The target is a probable molybdenum cofactor guanylyltransferase.

Target sequence: MKNTITAFILAGGKSQRMGTDKGLLPLNGKPFVSHICEAVSPIVGENIVIVSSNTDYDFLGYTRIEDIIKDKGPVGGIYTALQQSKTKLNFVLSVDAPLVTTELLLWILENHSESFLMTQVQANDKSYPLIAIYDQSVVTVFEENLRNDQLRLRRVRDEVAHQTIVVPEKWNDQVQNINTQEEYQKIIS

Starting minibinder sequence: MSEEEREMLRKLLKFLRRMIGYPLHIAKLAKEDTPESRELRESHEREMVEDFEEFMRELEEFLRRRQ

Co-folded model of the target and the binder:
């Protein structure tokens, strides 16, 4: 059923060098966020929610929510997402990784084990907790860590029974975070 | 209400949000003078027309099937 999983797209922050929100940078004529929405929509249908205070994302036509607790980074964003979610399983995807494909995201869902409350991908010895599936129930772990001012996502993840799955080598480039102008120039060329 | 009708209403809601969201963002981008803002503005303008045409086609088909 299309409404059994929700995708939350964390779309905060912008590069000083670029002067605009990273999720709005064009790639092949479309913003980063649009590529991610297109990648996940075959899986989740219209259950896509943008986590951002920036109304510039409203052209997408999806529900947009703002962080309940401001300036708490991705831990705050995930807390907000899971607090609002009405589905057990939730994709949590960052606009920093615009190259993800439907095939990769389906693979993550297919390999998620119900024995774990969170599944993230790994490539090149790096784990990606913002290319991941989270069980809604972990919201309580995020809430407690926010109360204690723990804002390091990997530390909060370590308190959750989580699974890390290594992507096939053919998808290593899909998990790339784009954080610098140089990295951006490489993908648009 | 049928599931087909509910789905059409969801598409209408998304369409209406986009028809407001595109012009507002285009106006902001027009104040910026960078290659990125021009590229995104042009994309939005094209997509806005395409979305309108596609939604109208879907709505007309929906109405035709219900005659």
């Amino acid at each position: 059923m299309k409404n059994t999983i929700t995708a939350f797209i964390l779309a905060g922050g912008k590069s000083q060098r670029m002067g605009t929100d990273k999720g709005l940078l064009p790639l092949n004529g479309k913003p980063f966020v649009s590529h991610i929405c297109e990648a996940v929509s075959p899986i989740v249908g219209e259950n896509i929610v943008i986590v951002s205070s920036n109304t510039d994302y409203d052209f997408l036509g999806y529900t947009r929510i703002e962080d309940i607790i401001k300036d708490k980074g991705p831990v705050g964003g995930i807390y907000t997402a899971l607090q609002q979610s009405k589905t057990k399983l939730n994709f949590v995807l960052s606009v920093d990784a615009p190259l993800v494909t439907t095939e990769l995201l389906l693979w993550i869902l297919e390999n998620h084990s119900e024995s774990f409350l969170m599944t993230q991908v790994q490539a090149n010895d790096k784990s990606y907790p913002l290319i991941a599936i989270y069980d809604q129930s972990v919201v309580t772990v995020f809430e407690e860590n926010l109360r204690n001012d723990q804002l390091r996502l990997r530390r909060v993840r370590d308190e959750v029974a989580h699974q890390t799955i290594v992507v096939p080598e053919k998808w290593n480039d899909q998990v790339q975070n784009i954080n610098t102008q140089e990295e951006y120039q490489k993908i648009i060329s | 209400m049928s599931e087909e009708e509910r789905e059409m209403l969801r598409k209408l809601l998304k369409f209406l949000r986009r028809m407001i969201g595109y012009p507002l963002h285009i106006a902001k981008l027009a104040k910026e003078d960078t290659p990125e803002s021009r590229e995104l503005r042009e994309s939005h303008e094209r997509e806005m027309v395409e979305d309108f045409e596609e939604f109208m086609r879907e709505l007309e088909e929906f109405l035709r099937r219900r005659q």

All structures and binding outcomes here are computed predictions, with no measurements behind them.

Carrying K14Y, the binder is predicted to interact with the target far more weakly than the starting design, our first reference. K14, on binder helix 1, forms a salt bridge with target E46, lies against G61 and Y62, and hydrogen bonds to Y62. The mutant has no reliable docked position, so we can only infer that a rigid, neutral ring is a poor substitute for a flexible, positive chain here.

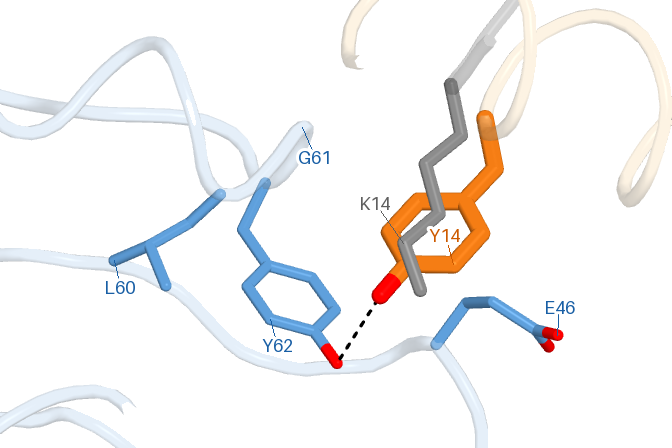
K14Y near target E46, L60, G61 and Y62, with the old side chain in gray, the new one in orange and target residues in blue. Each close-up shows one of several predicted models, with close polar atoms joined by dashes; the text follows the consensus of the predictions, so the two can differ.

Next to the reference, the R17E/E39L/E47R mutant is predicted to bind far worse. In the reference, binder R17 on helix 1 rests on target G61. On helix 2, E39 meets target P26 and hydrogen bonds to the backbone of G29, while binder E47 grazes target K30. The mutations reverse two charges and remove a third, but the mutant cannot be placed with confidence, and no single change can be blamed.

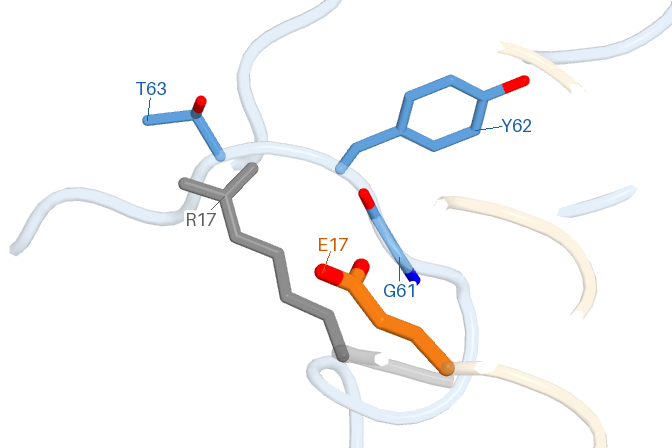
R17E beside target G61, Y62 and T63.

For the modelled complex, R18A is an affinity-enhancing change. R18, on helix 1, hydrogen bonds to the backbone of target F59 and leans on L60 and G61; alanine only brushes D58, F59 and G61. Binder K14 also loses its salt bridge to target E46 and its hydrogen bond to Y62. These losses do not explain a gain, though a small side chain may let the helix sit more comfortably. The R18A mutant becomes the reference.

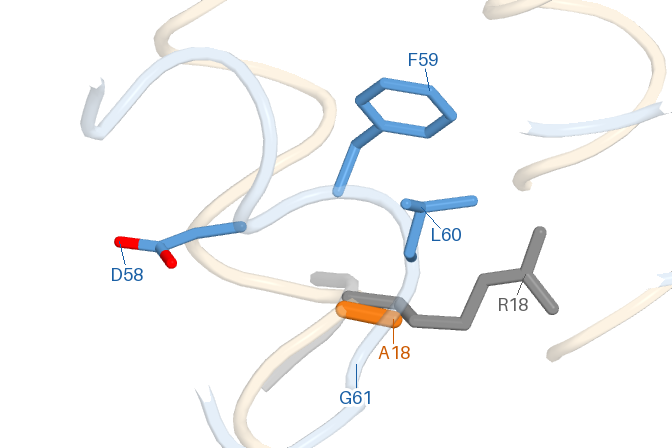
R18A beside target D58, F59, L60 and G61.

With K14R, the predicted interaction roughly matches that of the reference. The lysine now hydrogen bonds to the backbone of target L60. Arginine trades that bond for a salt bridge with E46 while staying against G61 and Y62, and binder R10 and K11 also come to touch target E46. Extra contacts need not mean extra affinity, and the lysine stays.

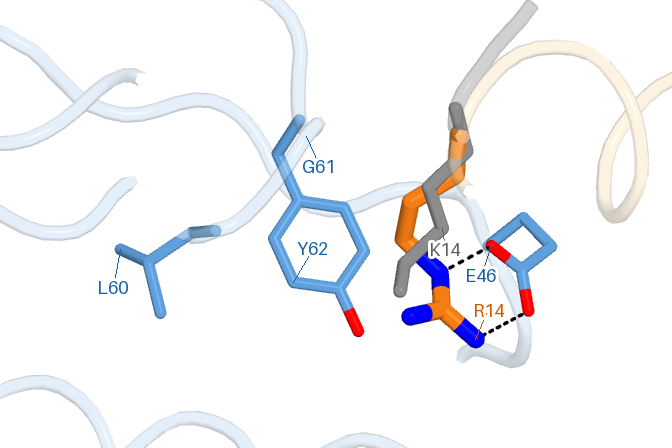
K14R with target E46, L60, G61 and Y62.

Compared with the reference, the Y22Q mutant is expected to bind much worse. Y22, on helix 1, lies against target F59. Glutamine does too, and binder K11 gains a contact with target E46, so the partners alone do not explain the drop. Probably a polar amide cannot cover the phenylalanine as well as another aromatic ring can.

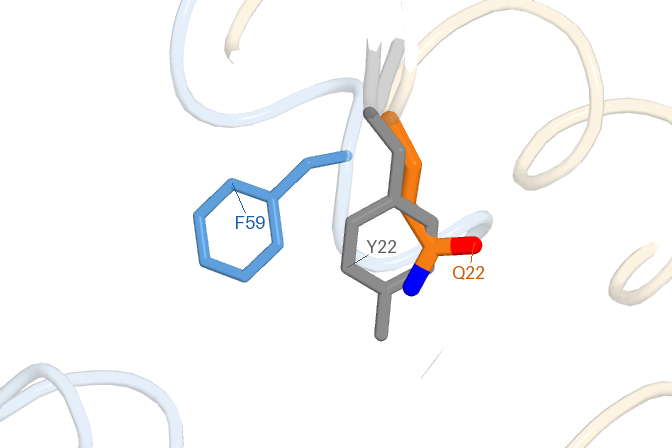
Y22Q beside target F59.

R17Y/A18T/E47R is computed to be a strongly affinity-reducing change. In the reference, binder R17 touches target G61 and hydrogen bonds to T63, binder A18 skims the target around F59, and binder E47 lies near target K30. No dependable complex emerges for the mutant. A lost hydrogen bond, crowding by threonine and repulsion between the new arginine and target K30 are all possible causes.

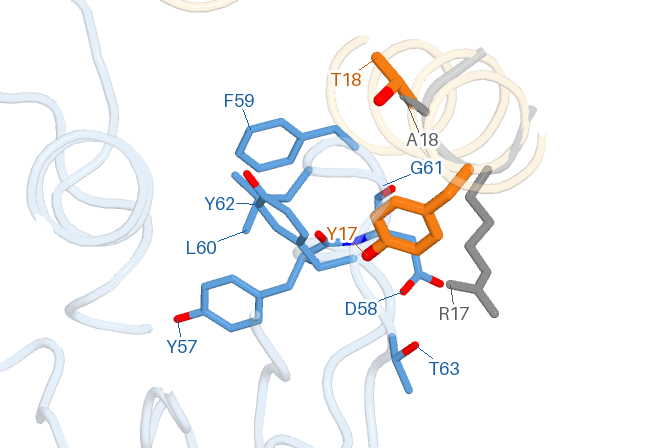
R17Y and A18T laid onto the reference pose, beside target Y57 through T63.

Carrying R10K/E36I/E47S, the binder forms a stronger predicted interaction than the reference. On helix 1, R10 has no lasting partner, whereas K10 just reaches target E46 and N47. On helix 2, E36 rests on target P26, and I36 lightly touches both L25 and P26, a nonpolar patch that may suit it better. S47 gives up a glancing contact with target K30. Meanwhile, binder R46 replaces E39 in hydrogen bonding to the backbone of target G29. The credit cannot be divided, and all three mutations join R18A in the new reference.

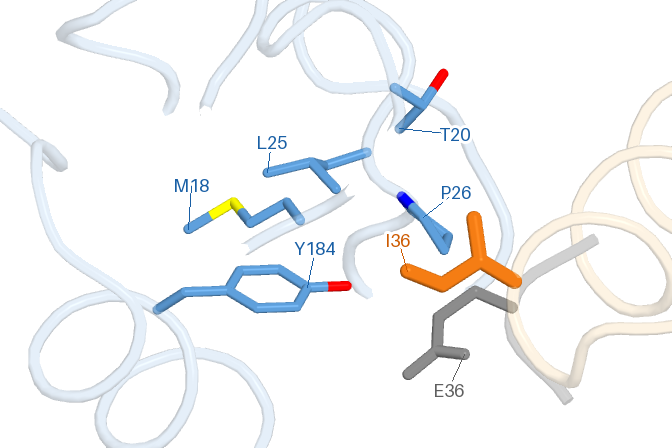
E36I among target M18, T20, L25, P26 and Y184.

Against this reference, the I36L/E39L/L40F mutant is predicted to bind far worse. All three helix 2 residues contact target P26 in the reference, with L40 also reaching target L24 and P31. The mutant's placement is uncertain. Phenylalanine may be too bulky, or the glutamate may be missed; either way, adding hydrophobic surface near a nonpolar patch is no guarantee of a better fit.

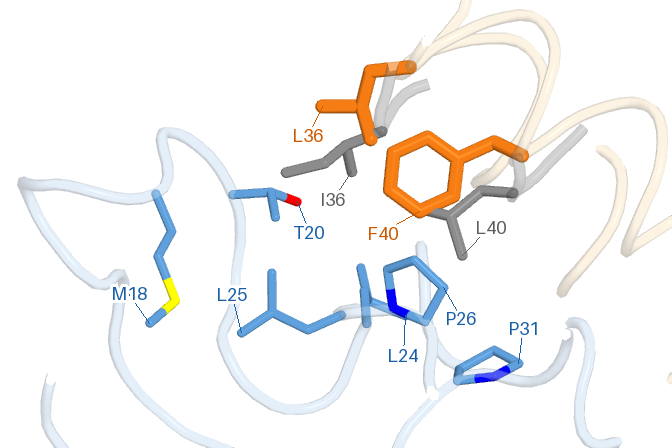
L40F and I36L laid onto the reference pose, near target L24, L25, P26 and P31.

For the complex, R17Y/A18V/I36W sharply reduces predicted affinity. It replaces the arginine resting on target G61, enlarges the alanine facing target D58 through G61, and puts tryptophan where isoleucine skims target L25 and P26. Crowding is a reasonable guess, but there is no trustworthy docked structure in which to check it.

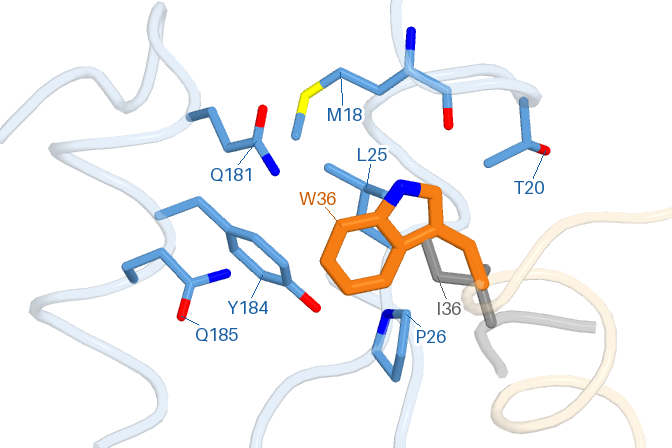
I36W with target M18, T20, L25, P26, Q181, Y184 and Q185.

With E7L/A18I/E50H, the modelled interaction is much weaker than that of the reference. L7, on helix 1, removes a negative charge near target E46 but finds no steady partner, and position 50 on helix 2 has none before or after. I18 brushes target F59, L60 and G61, and binder K14 regains its bonds to target E46 and Y62. These contacts do not explain the loss. Notice, however, that threonine, valine and isoleucine at position 18 all accompany large predicted losses. Their beta-branched shapes suit helices less well than alanine, although none is tested alone.

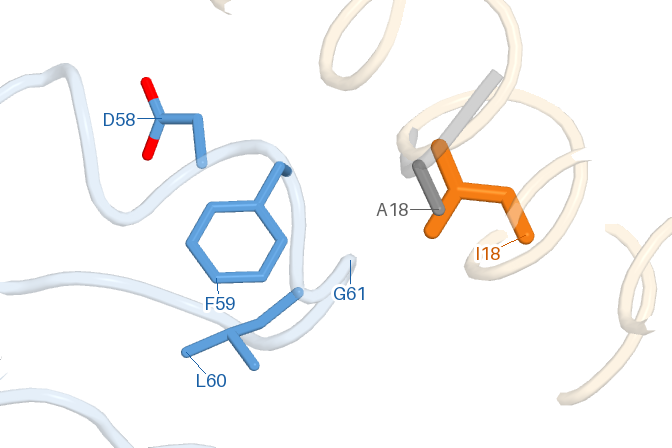
A18I beside target D58, F59, L60 and G61.

Next to the current reference, the K14R mutant is predicted to bind about equally well. Arginine again exchanges the hydrogen bond to the target L60 backbone for a salt bridge with E46, which binder K10 now also rests against. An exposed salt bridge may barely repay the cost of displacing water. The reference is unchanged.

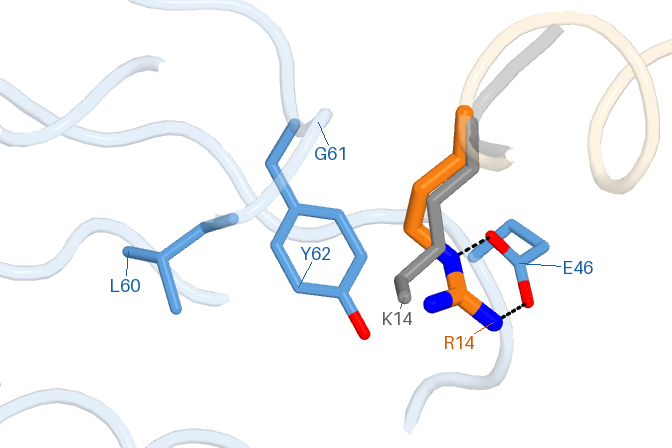
K14R near target E46, L60, G61 and Y62.

Y22Q/S43V is a strongly affinity-reducing change in the prediction. Q22 still touches target F59, while on helix 2, V43 replaces serine's hydrogen bond to the target G29 backbone with simple packing. Binder K10 settles against target E46, and binder E7 no longer sits near that like charge. Since Y22Q alone was costly earlier, the lost ring is the leading suspect.

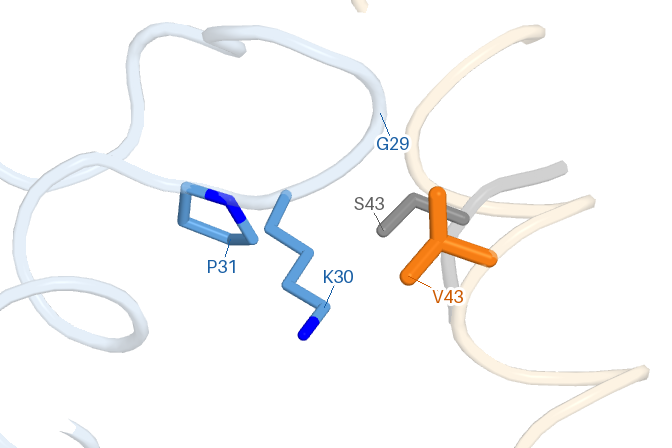
S43V, from the double mutant, beside target G29, K30 and P31.

Carrying only S43V, the binder forms an interaction expected to be about as strong as that of the reference. Valine again sits against target G29 without the hydrogen bond. The hydroxyl therefore seems dispensable, which further implicates Y22Q in the double mutant. With nothing gained, serine stays.

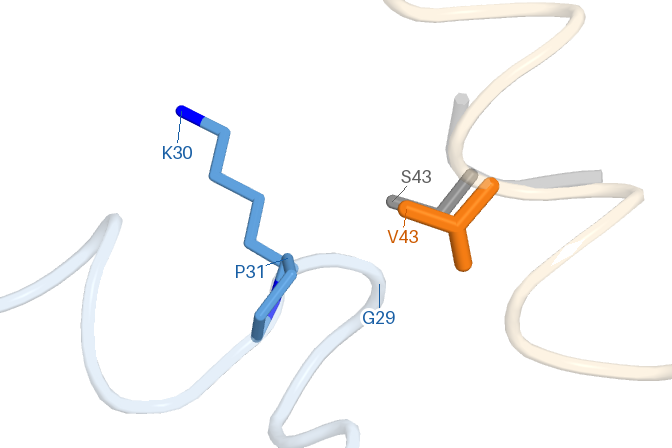
S43V alone, beside target G29, K30 and P31.

Relative to the reference, the K14R/G21A mutant is predicted to bind better. R14 makes its familiar salt bridge with target E46. On helix 1, G21 only grazes target D58 and F59, whereas alanine's methyl group settles against D58. Binder R17 and H25 gain hydrogen bonds to the backbones of target G61 and D56, respectively, and target E46 gains contact with binder K10 while losing its closeness to E7. Because K14R alone is neutral on this same reference, the gain points to G21A, by itself or together with arginine. Alanine plausibly fills a small gap and steadies the helix. Both mutations enter the reference.

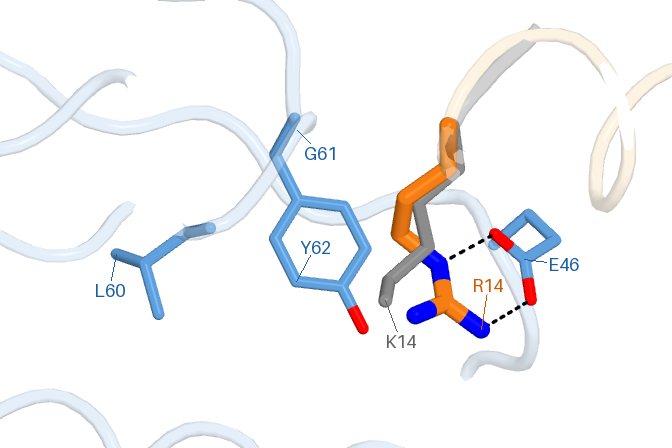
K14R, from the double mutant, with target E46, L60, G61 and Y62.

In this background, Y22Q greatly reduces computed affinity. Glutamine keeps contact with target F59, but binder H25 shifts onto F59, losing target L24 and the D56 backbone bond, and binder R46 loses its bond to target G29. New contacts from binder K10 to target N47 and from binder I36 to target P26 do not compensate. Once more, the ring appears to matter.

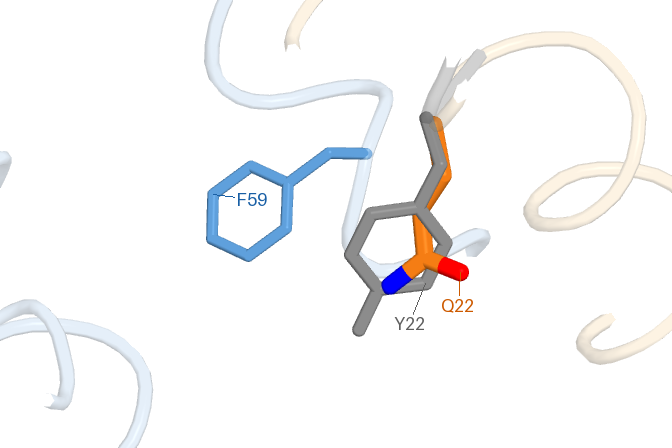
Y22Q next to target F59.

With E3Y/K10H/R14P, the predicted interaction is far weaker than that of the reference. Position 3, early in helix 1, has no lasting contact either way. H10 loses the contact with target E46, P14 loses those with E46, G61 and Y62, and the binder docks differently. Proline lacks the backbone NH needed within a helix and is a likely cause, though it is not isolated here.

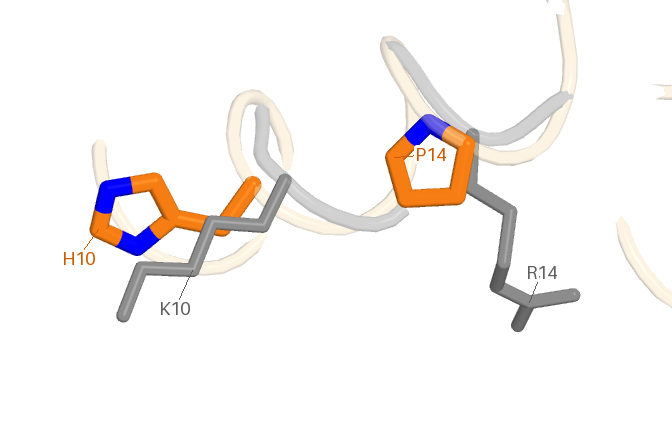
R14P and K10H, with the reference binder laid onto the new pose and no target residue near enough to draw.

The best design overall carries R10K/K14R/R18A/G21A/E36I/E47S. It is predicted to bind far better than the start, and its interface is modelled with confidence.

Final sequence: MSEEEREMLKKLLRFLRAMIAYPLHIAKLAKEDTPISRELRESHERSMVEDFEEFMRELEEFLRRRQ

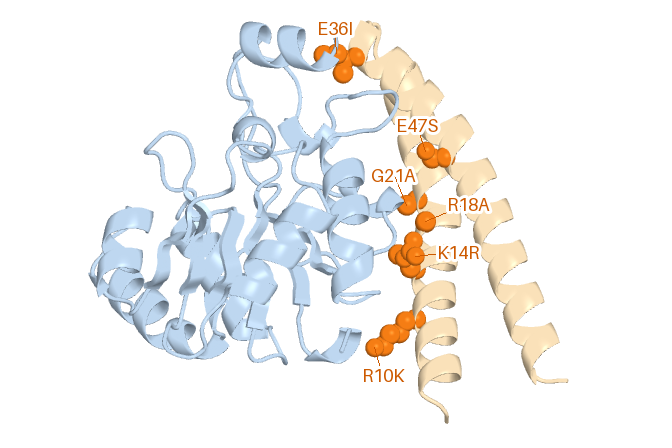
The final complex, with the target in pale blue, the binder in pale orange and side chains that differ from the start as orange spheres.

The predictions favor a binder whose first helix fits closely along target D56 through T63. The clearest preferences are for an aromatic ring, Y22, against target F59, and for alanine at binder position 18 and probably 21. Position 14 takes lysine or arginine, both long and positive, near target E46, G61 and Y62. Around these, binder K10 and K11 touch target E46, binder R17 hydrogen bonds to target G61 and T63, and binder H25 and K28 engage target D56, though none of these is varied alone.

On helix 2, the favored design sets medium-sized hydrophobic side chains, I36 and L40, against target L25 and P31, with binder E39 on target P26 and binder H44 on target F59. Binder S43 and R46 hydrogen bond to the target G29 backbone, although valine serves about as well at 43.

The predictions argue against glutamine at binder position 22 and tyrosine at 14. With less certainty, because the evidence comes from combined mutations, they also disfavor proline at 14, beta-branched residues at 18, replacing R17 or E39, and large aromatic rings at 36 or 40.